Student: The target is a KfrA N-terminal DNA-binding domain-containing protein from Pseudomonas.

Target sequence: MNSNIKGAGLQELYDALLRLVNNKPERVEKGTSISFRTVALEAGKDPSLIRKDREIYAPLIADIEHYAAIQKEKSAKKNGQVTELKARNAQLRNEVERIEELWKAALARELFLLDQIDEYEQRWKKHTNVVDFVPNGSSINH

Starting nanobody, numbered sequentially: EVQLVESGGGVVQPGGSLRLSCVASRILSDDSYMAWYRQTPGNQRDWLATITSGGRANYADSVKGRFTVSRDNAKNTVYLQMNSLRPEDTALYYCRDVDTNYWGQGTLVTVSS

The predicted pose of the binder on its target:
Amino acid sequence: MNSNIKGAGLQELYDALLRLVNNKPERVEKGTSISFRTVALEAGKDPSLIRKDREIYAPLIADIEHYAAIQKEKSAKKNGQVTELKARNAQLRNEVERIEELWKAALARELFLLDQIDEYEQRWKKHTNVVDFVPNGSSINH
Amino acid sequence: EVQLVESGGGVVQPGGSLRLSCVASRILSDDSYMAWYRQTPGNQRDWLATITSGGRANYADSVKGRFTVSRDNAKNTVYLQMNSLRPEDTALYYCRDVDTNYWGQGTLVTVSS
């Protein structure tokens, strides 16, 4: 067993950082934010492993902070897009609801008109059947 | 603020098993990662296992194959199943919300004949 494996342990942390940068994690969820804790977690280590007061981690910490800032900037741009899409989605949902209300109103008018047609048909039948019972001699000529 | 309460500790013989529970007093985030640690007197806390929000578990080499972490998000609870316990597993066991860095009070596990 190699007692001088300091570089091997640090290399595991760098490999974990690279996987997070490429969004191809093996141990954490896809899309996980890059941080000291998440790099350690991705390497399968104690989330408290990477400490700023340890000089051995100084270059790694600089790289983690660099890529975290890049990721945060990309996420902020993507969040602006998500906000716009949510607003558009809400707008479309409202428009669907309004169109459904108009459709229901049109259907109600159709049913009402069909009922009116039936009512007029029944009244017309009654007038034609009452022709001979008009005392003033007027016929349904009408 | 999340408060974490561990339970299930006790005295067990070597080779025995225990199941620890960690209940959050408030709703855990869908993105919360939870971890288990243990501590012996005079030593730093040792990391044992972490479970992601999606249920992926990672273990320290010292407990791989003996301990299993799981979670039930509907109950806001994380479990640590400890099998094949040894006297060196005697410690105060803590759960931790990794994202918020809140810790529980700990539950004592004693493995002795």

Tutor: Every structure and binding outcome here is a computer prediction, not a measurement.

Student: With tryptophan in place of the binder's Arg56 and glutamate in place of Asn58, both in CDR2, where does the design stand against the start?

Tutor: Far behind in predicted binding. Arg56 originally lies against target Arg27 and Glu29 and hydrogen-bonds to the backbone of target Val28, while Asn58 bonds to target Arg27's backbone. The variant has no reliable placement, so its contacts are unknown. Making this loop more negative beside the target's glutamate may hurt.

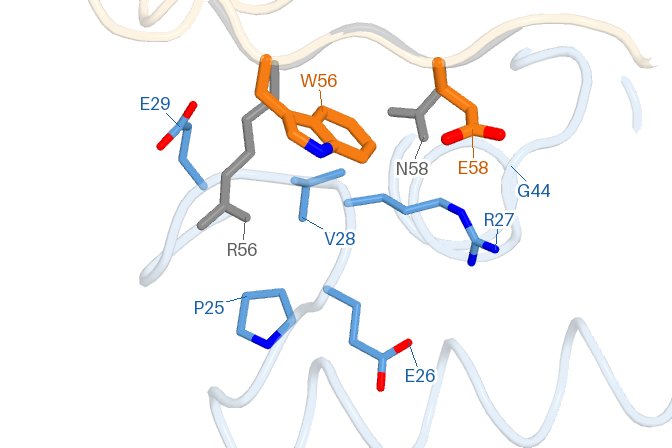
Tryptophan at 56 and glutamate at 58, overlaid on the starting pose near target Arg27, Val28 and Glu29, with old side chains gray, new ones orange and target residues blue. The close-ups each come from a single predicted structure, whose polar contacts are dashed; the discussion ignores those that don't recur across predictions.

Student: What does proline in place of Thr50, also in CDR2, with lysine in place of Arg56, do to complex formation?

Tutor: It is predicted to be strongly disfavoured. Thr50 touches target Leu41 in the starting design, and the variant finds no convincing position. Proline could distort the strand, and lysine keeps arginine's charge but loses its broad hydrogen-bonding tip.

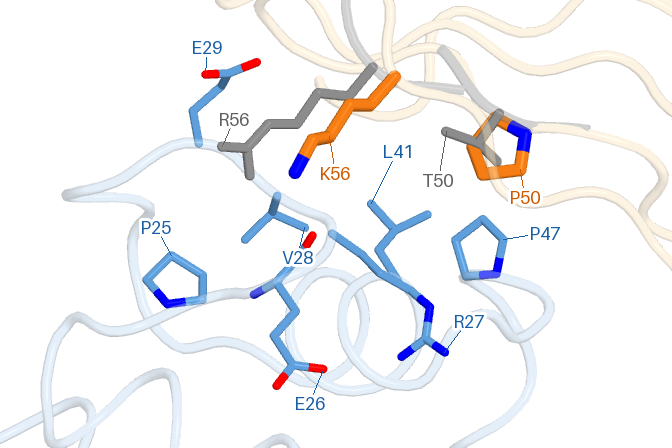
Proline at 50 and lysine at 56, overlaid on the starting pose near target Arg27, Glu29 and Leu41.

Student: Is phenylalanine in place of Gly54 in CDR2, with threonine in place of Arg96 in CDR3, likely to strengthen binding?

Tutor: No, it probably weakens it greatly. Gly54's backbone hydrogen-bonds to target Glu29, and Arg96 bonds to target Ser48. The new arrangement is uncertain, but threonine may be too short to reach the serine, and the turn may need glycine's flexibility.

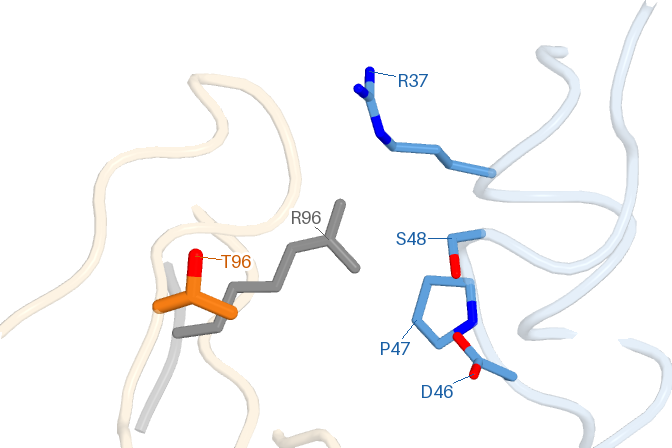
Threonine replacing Arg96, near target Asp46, Pro47 and Ser48.

Student: Would a design with valine in place of Tyr33 in CDR1 and isoleucine in place of Val98 in CDR3 bind better or worse?

Tutor: Much worse, by prediction. Tyr33 rests on target Val28 and Leu41 and hydrogen-bonds to target Thr32. Val98 touches target Arg37 and Pro47, bonding to that arginine through its own backbone. No dependable complex emerges, perhaps because valine lacks tyrosine's reach and hydroxyl.

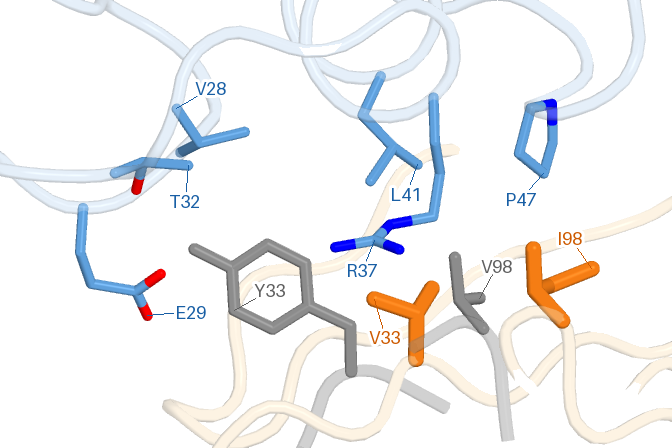
Valine at 33 and isoleucine at 98, near target Val28, Thr32, Arg37 and Pro47.

Student: Would leucine in place of Tyr33, with tryptophan in place of Asn58, outcompete the current lead?

Tutor: No, it would plausibly lose by a wide margin. The model cannot place it with confidence. Leucine cannot make tyrosine's hydrogen bond to target Thr32, and tryptophan may be too bulky where Asn58 meets target Arg27.

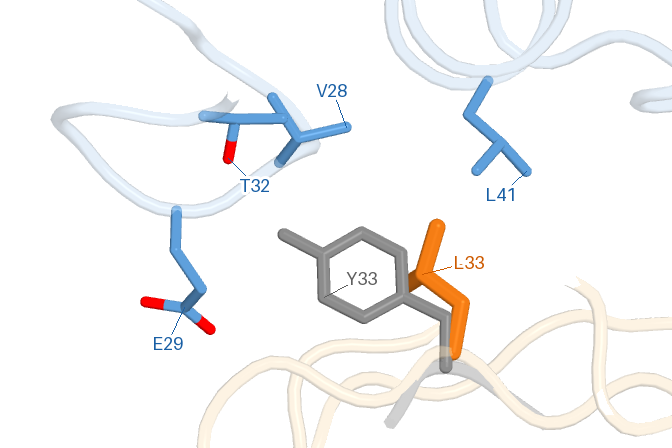
Leucine replacing Tyr33, overlaid on the starting pose near target Val28, Thr32 and Leu41.

Student: With asparagine in place of Tyr33 and serine in place of Arg56, should I expect binding to be kept, gained or lost?

Tutor: Some binding is likely to be lost. This design also lacks a trustworthy placement. Both replacements are polar but short, so they may fail to reach the target loop around Val28 and Glu29 that the original residues touch.

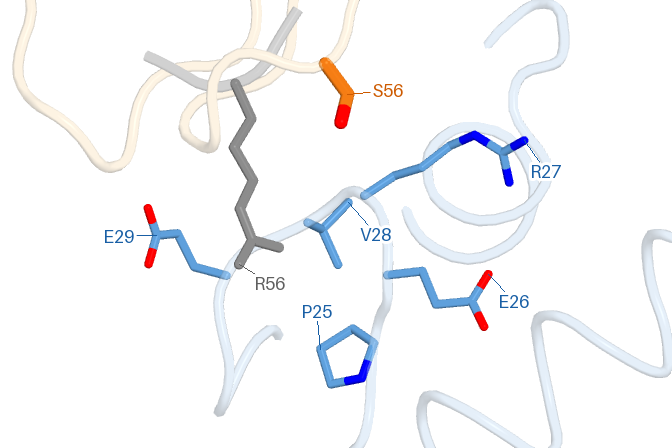
Serine replacing Arg56, near target Arg27, Val28 and Glu29.

Student: Where does histidine in place of Gly55 in CDR2, with leucine in place of Arg96, stand?

Tutor: Well behind the current lead in the predictions, with no settled binding position. Gly55 only grazes target Glu29, so any cost there may come from straining the turn. Leucine cannot replace Arg96's hydrogen bond to target Ser48.

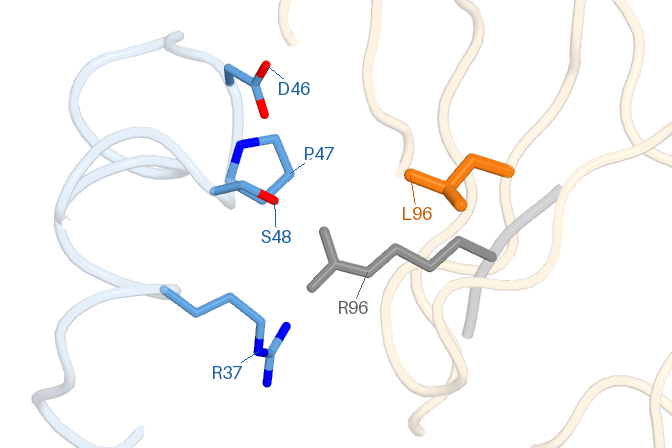
Leucine replacing Arg96, near target Asp46, Pro47 and Ser48.

Student: How does asparagine in place of Tyr33, now with isoleucine in place of Val98, affect complex formation?

Tutor: It is predicted to be disfavoured. Asn33 still touches target Leu41 but loses target Val28 and Thr32. Ile98 keeps valine's contacts and adds target Leu41. Elsewhere, Asn58 gains a hydrogen bond to target Arg27, Thr52 loses its bond to target Glu29, and Arg96 comes close to target Arg37. The lost contacts and those neighbouring positive charges may outweigh the gains.

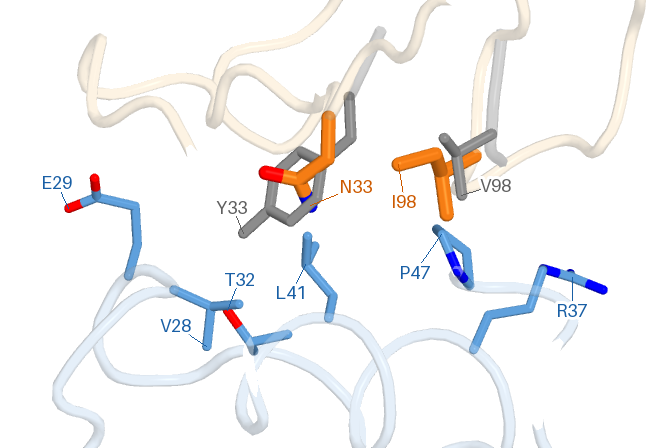
Asparagine at 33 and isoleucine at 98, near target Thr32, Arg37, Leu41 and Pro47.

Student: Is tryptophan in place of both Asn58 and Val98 likely to strengthen binding?

Tutor: No, it probably weakens it sharply. The originals fit against target Arg27 and against target Arg37 and Pro47, respectively. The variant cannot be placed reliably, and crowding by either large ring is a possible cause.

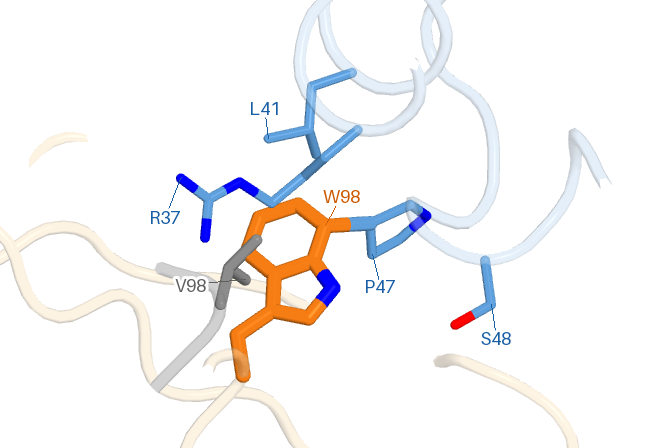
Tryptophan replacing Val98, near target Arg37, Leu41 and Pro47.

Student: Does arginine in place of Thr50, with lysine in place of Arg56, bind better or worse?

Tutor: Far worse in the model, with no clear bound arrangement. A long, charged side chain seems ill suited to Thr50's spot against hydrophobic target Leu41. Both designs with Lys56 fare badly, though, so position 50 may not be responsible.

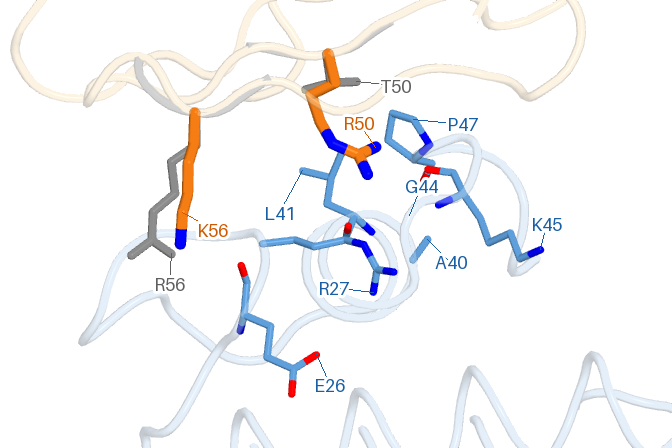
Arginine at 50 and lysine at 56, overlaid on the starting pose near target Arg27, Leu41 and Pro47.

Student: Would asparagine in place of Thr52 in CDR2, with leucine in place of Val98, outcompete the current lead?

Tutor: Yes, plausibly it would, and it becomes the current lead. Leu98 keeps the backbone bond to target Arg37 and the contact with target Pro47. Asn52 gives up threonine's bond to target Glu29 and has no lasting partner. Tyr33, Gly54 and Arg56 also lose hydrogen bonds to that target loop, though Arg56 now forms a salt bridge with target Glu29.

Meanwhile, Tyr33 moves against target Arg37, and Asn58 and framework Trp47 meet target Leu41. The binder may sit better against the helix carrying those two target residues, but neither change can be credited alone.

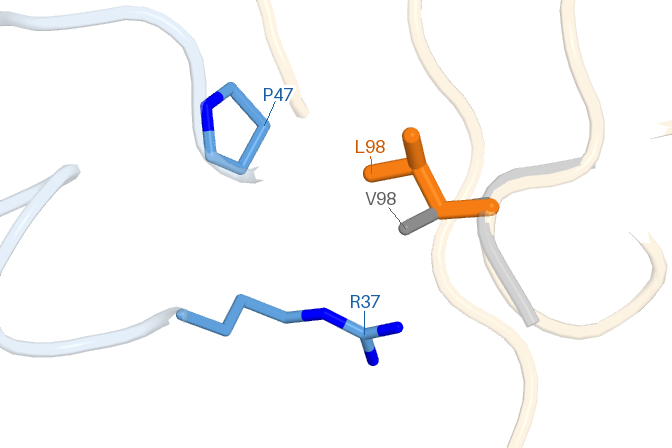
Leucine replacing Val98 near target Arg37 and Pro47, with the earlier binder overlaid on the new pose.

Student: Should glutamate in place of Tyr33, with arginine in place of Leu98, keep, gain or lose binding?

Tutor: It is likely to lose a great deal, and its placement is unresolved. Both original residues contact target Arg37. Glutamate could complement that charge, but arginine at 98 could repel it while giving up leucine's nonpolar fit against target Pro47.

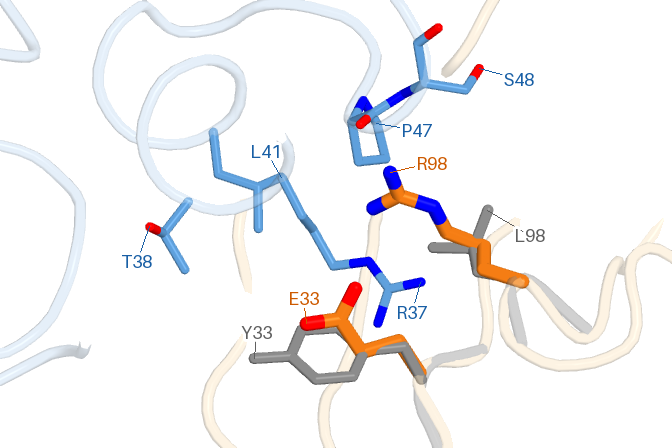
Glutamate at 33 and arginine at 98, overlaid on the lead's pose near target Arg37 and Pro47.

Student: Where does leucine in place of Arg56, with phenylalanine in place of Leu98, stand?

Tutor: Far behind the current lead in predicted binding, without a credible placement. Leucine cannot form Arg56's salt bridge with target Glu29, and a rigid ring may not fit where Leu98 meets target Pro47.

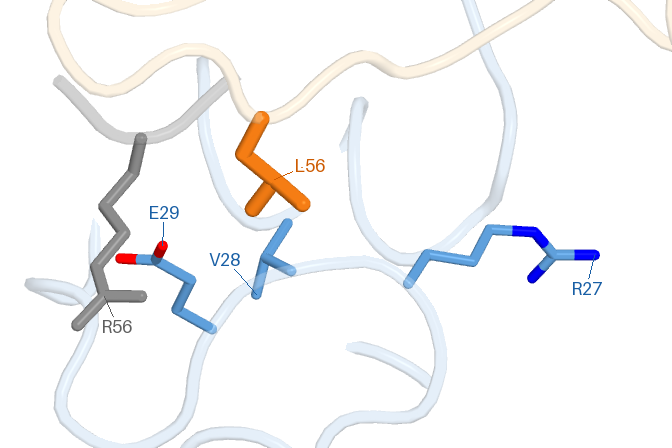
Leucine replacing Arg56, near target Arg27, Val28 and Glu29.

Student: What happens to complex formation with leucine in place of Asn58 and glutamine in place of Arg96?

Tutor: It is predicted to be heavily disfavoured. Asn58 bonds to target Arg27's backbone and touches target Leu41, while Arg96 bonds to target Ser48. There are no reliable new contacts to explain the drop, although glutamine, despite being polar, lacks arginine's length and charge.

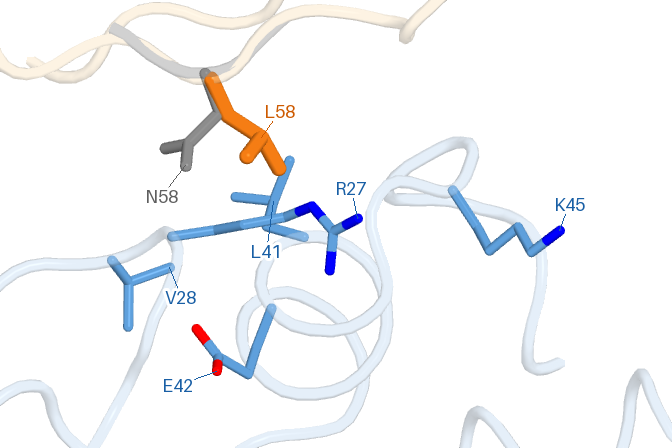
Leucine replacing Asn58, overlaid on the lead's pose near target Arg27 and Leu41.

Student: Is aspartate in place of Tyr33, with valine in place of Asn58, likely to strengthen binding?

Tutor: Yes, likely, and both changes carry into the current lead. Asp33 keeps tyrosine's contact with target Arg37 and adds a salt bridge, and Leu98 now rests against that arginine too. Val58 gives up asparagine's hydrogen bond but lies against target Arg27 and Leu41. Charge pairing and a compact hydrophobic contact could both help. The earlier Glu33 came with Arg98, so it says little against an acid here.

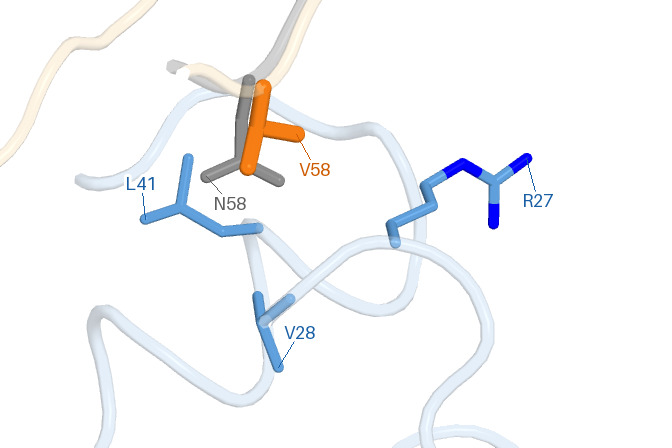
Valine replacing Asn58, near target Arg27, Val28 and Leu41.

Student: Does phenylalanine in place of Thr50, with aspartate in place of Asn52, bind better or worse?

Tutor: Better, by prediction, so this becomes the current lead. Threonine touches only target Leu41, whereas Phe50 spans target Arg37, Leu41 and Pro47. Trp47 loses contact with target Gly44, and Val58 with target Arg27. Asp52, like the asparagine, has no persistent target contact. The ring covering this largely nonpolar patch is the likelier explanation, though the two changes are not separated.

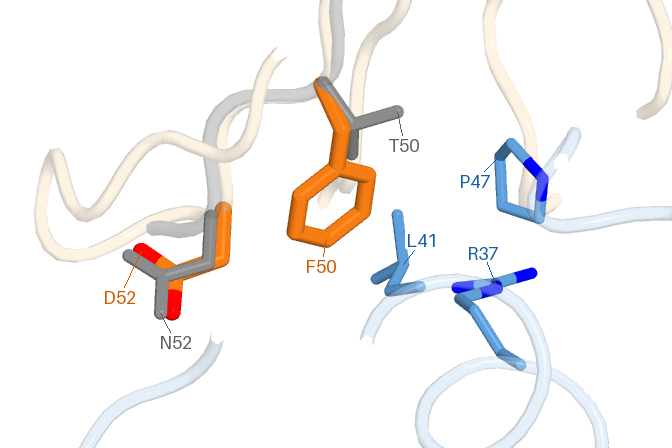
Phenylalanine at 50 and aspartate at 52, with target Arg37, Leu41 and Pro47.

Student: Would tyrosine in place of Asp33, with threonine in place of Val58, outcompete the current lead?

Tutor: No, it would plausibly lose heavily. Tyr33 touches target Arg37 but cannot form the salt bridge, and Leu98 loses its backbone bond to that arginine. Thr58 still meets target Leu41, but brings a hydroxyl to a hydrophobic contact. The weakened hold on the target's arginine may matter most.

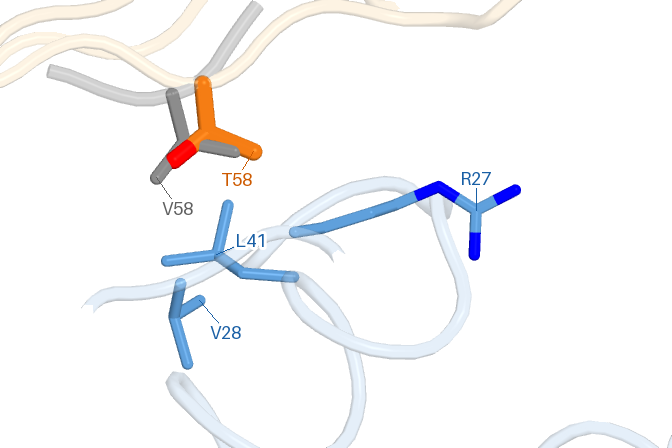
Threonine replacing Val58, near target Arg27, Val28 and Leu41.

Student: Which design is best overall?

Tutor: The one with Asp33, Phe50, Asp52, Val58 and Leu98. It is predicted to bind far better than the start, with a confidently modelled interface.

Its sequence is: EVQLVESGGGVVQPGGSLRLSCVASRILSDDSDMAWYRQTPGNQRDWLAFIDSGGRAVYADSVKGRFTVSRDNAKNTVYLQMNSLRPEDTALYYCRDLDTNYWGQGTLVTVSS

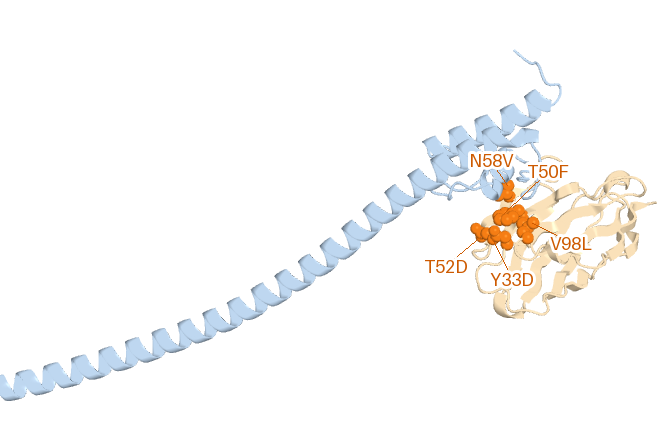
The whole final complex, with the target pale blue, the binder pale orange and side chains that differ from the start as orange spheres.

Student: What does this target want from a binder?

Tutor: The predictions favour a nonpolar centre surrounded by matched charges. Aromatic Trp47 and Phe50, compact Val58 and aliphatic Leu98 together cover target Leu41 and Pro47. Target Arg37 pairs with acidic Asp33 and Asp99, and also bonds to Leu98's backbone.

Around that centre, Arg56 forms a salt bridge with target Glu29, and Arg96 hydrogen-bonds to target Ser48. The framework contributes too, with Tyr37 bonding to target Asp46 and Asp61 pairing with target Arg27. Position 52 needs no direct contact in this pose.

The predictions argue against replacing Arg56 or Arg96, since every design that does so falls behind. They also discourage tryptophan at 58, large rings or positive charge at 98, proline or arginine at 50, and bulky replacements for Gly54 and Gly55. All these changes come in pairs, so each individual preference remains an inference.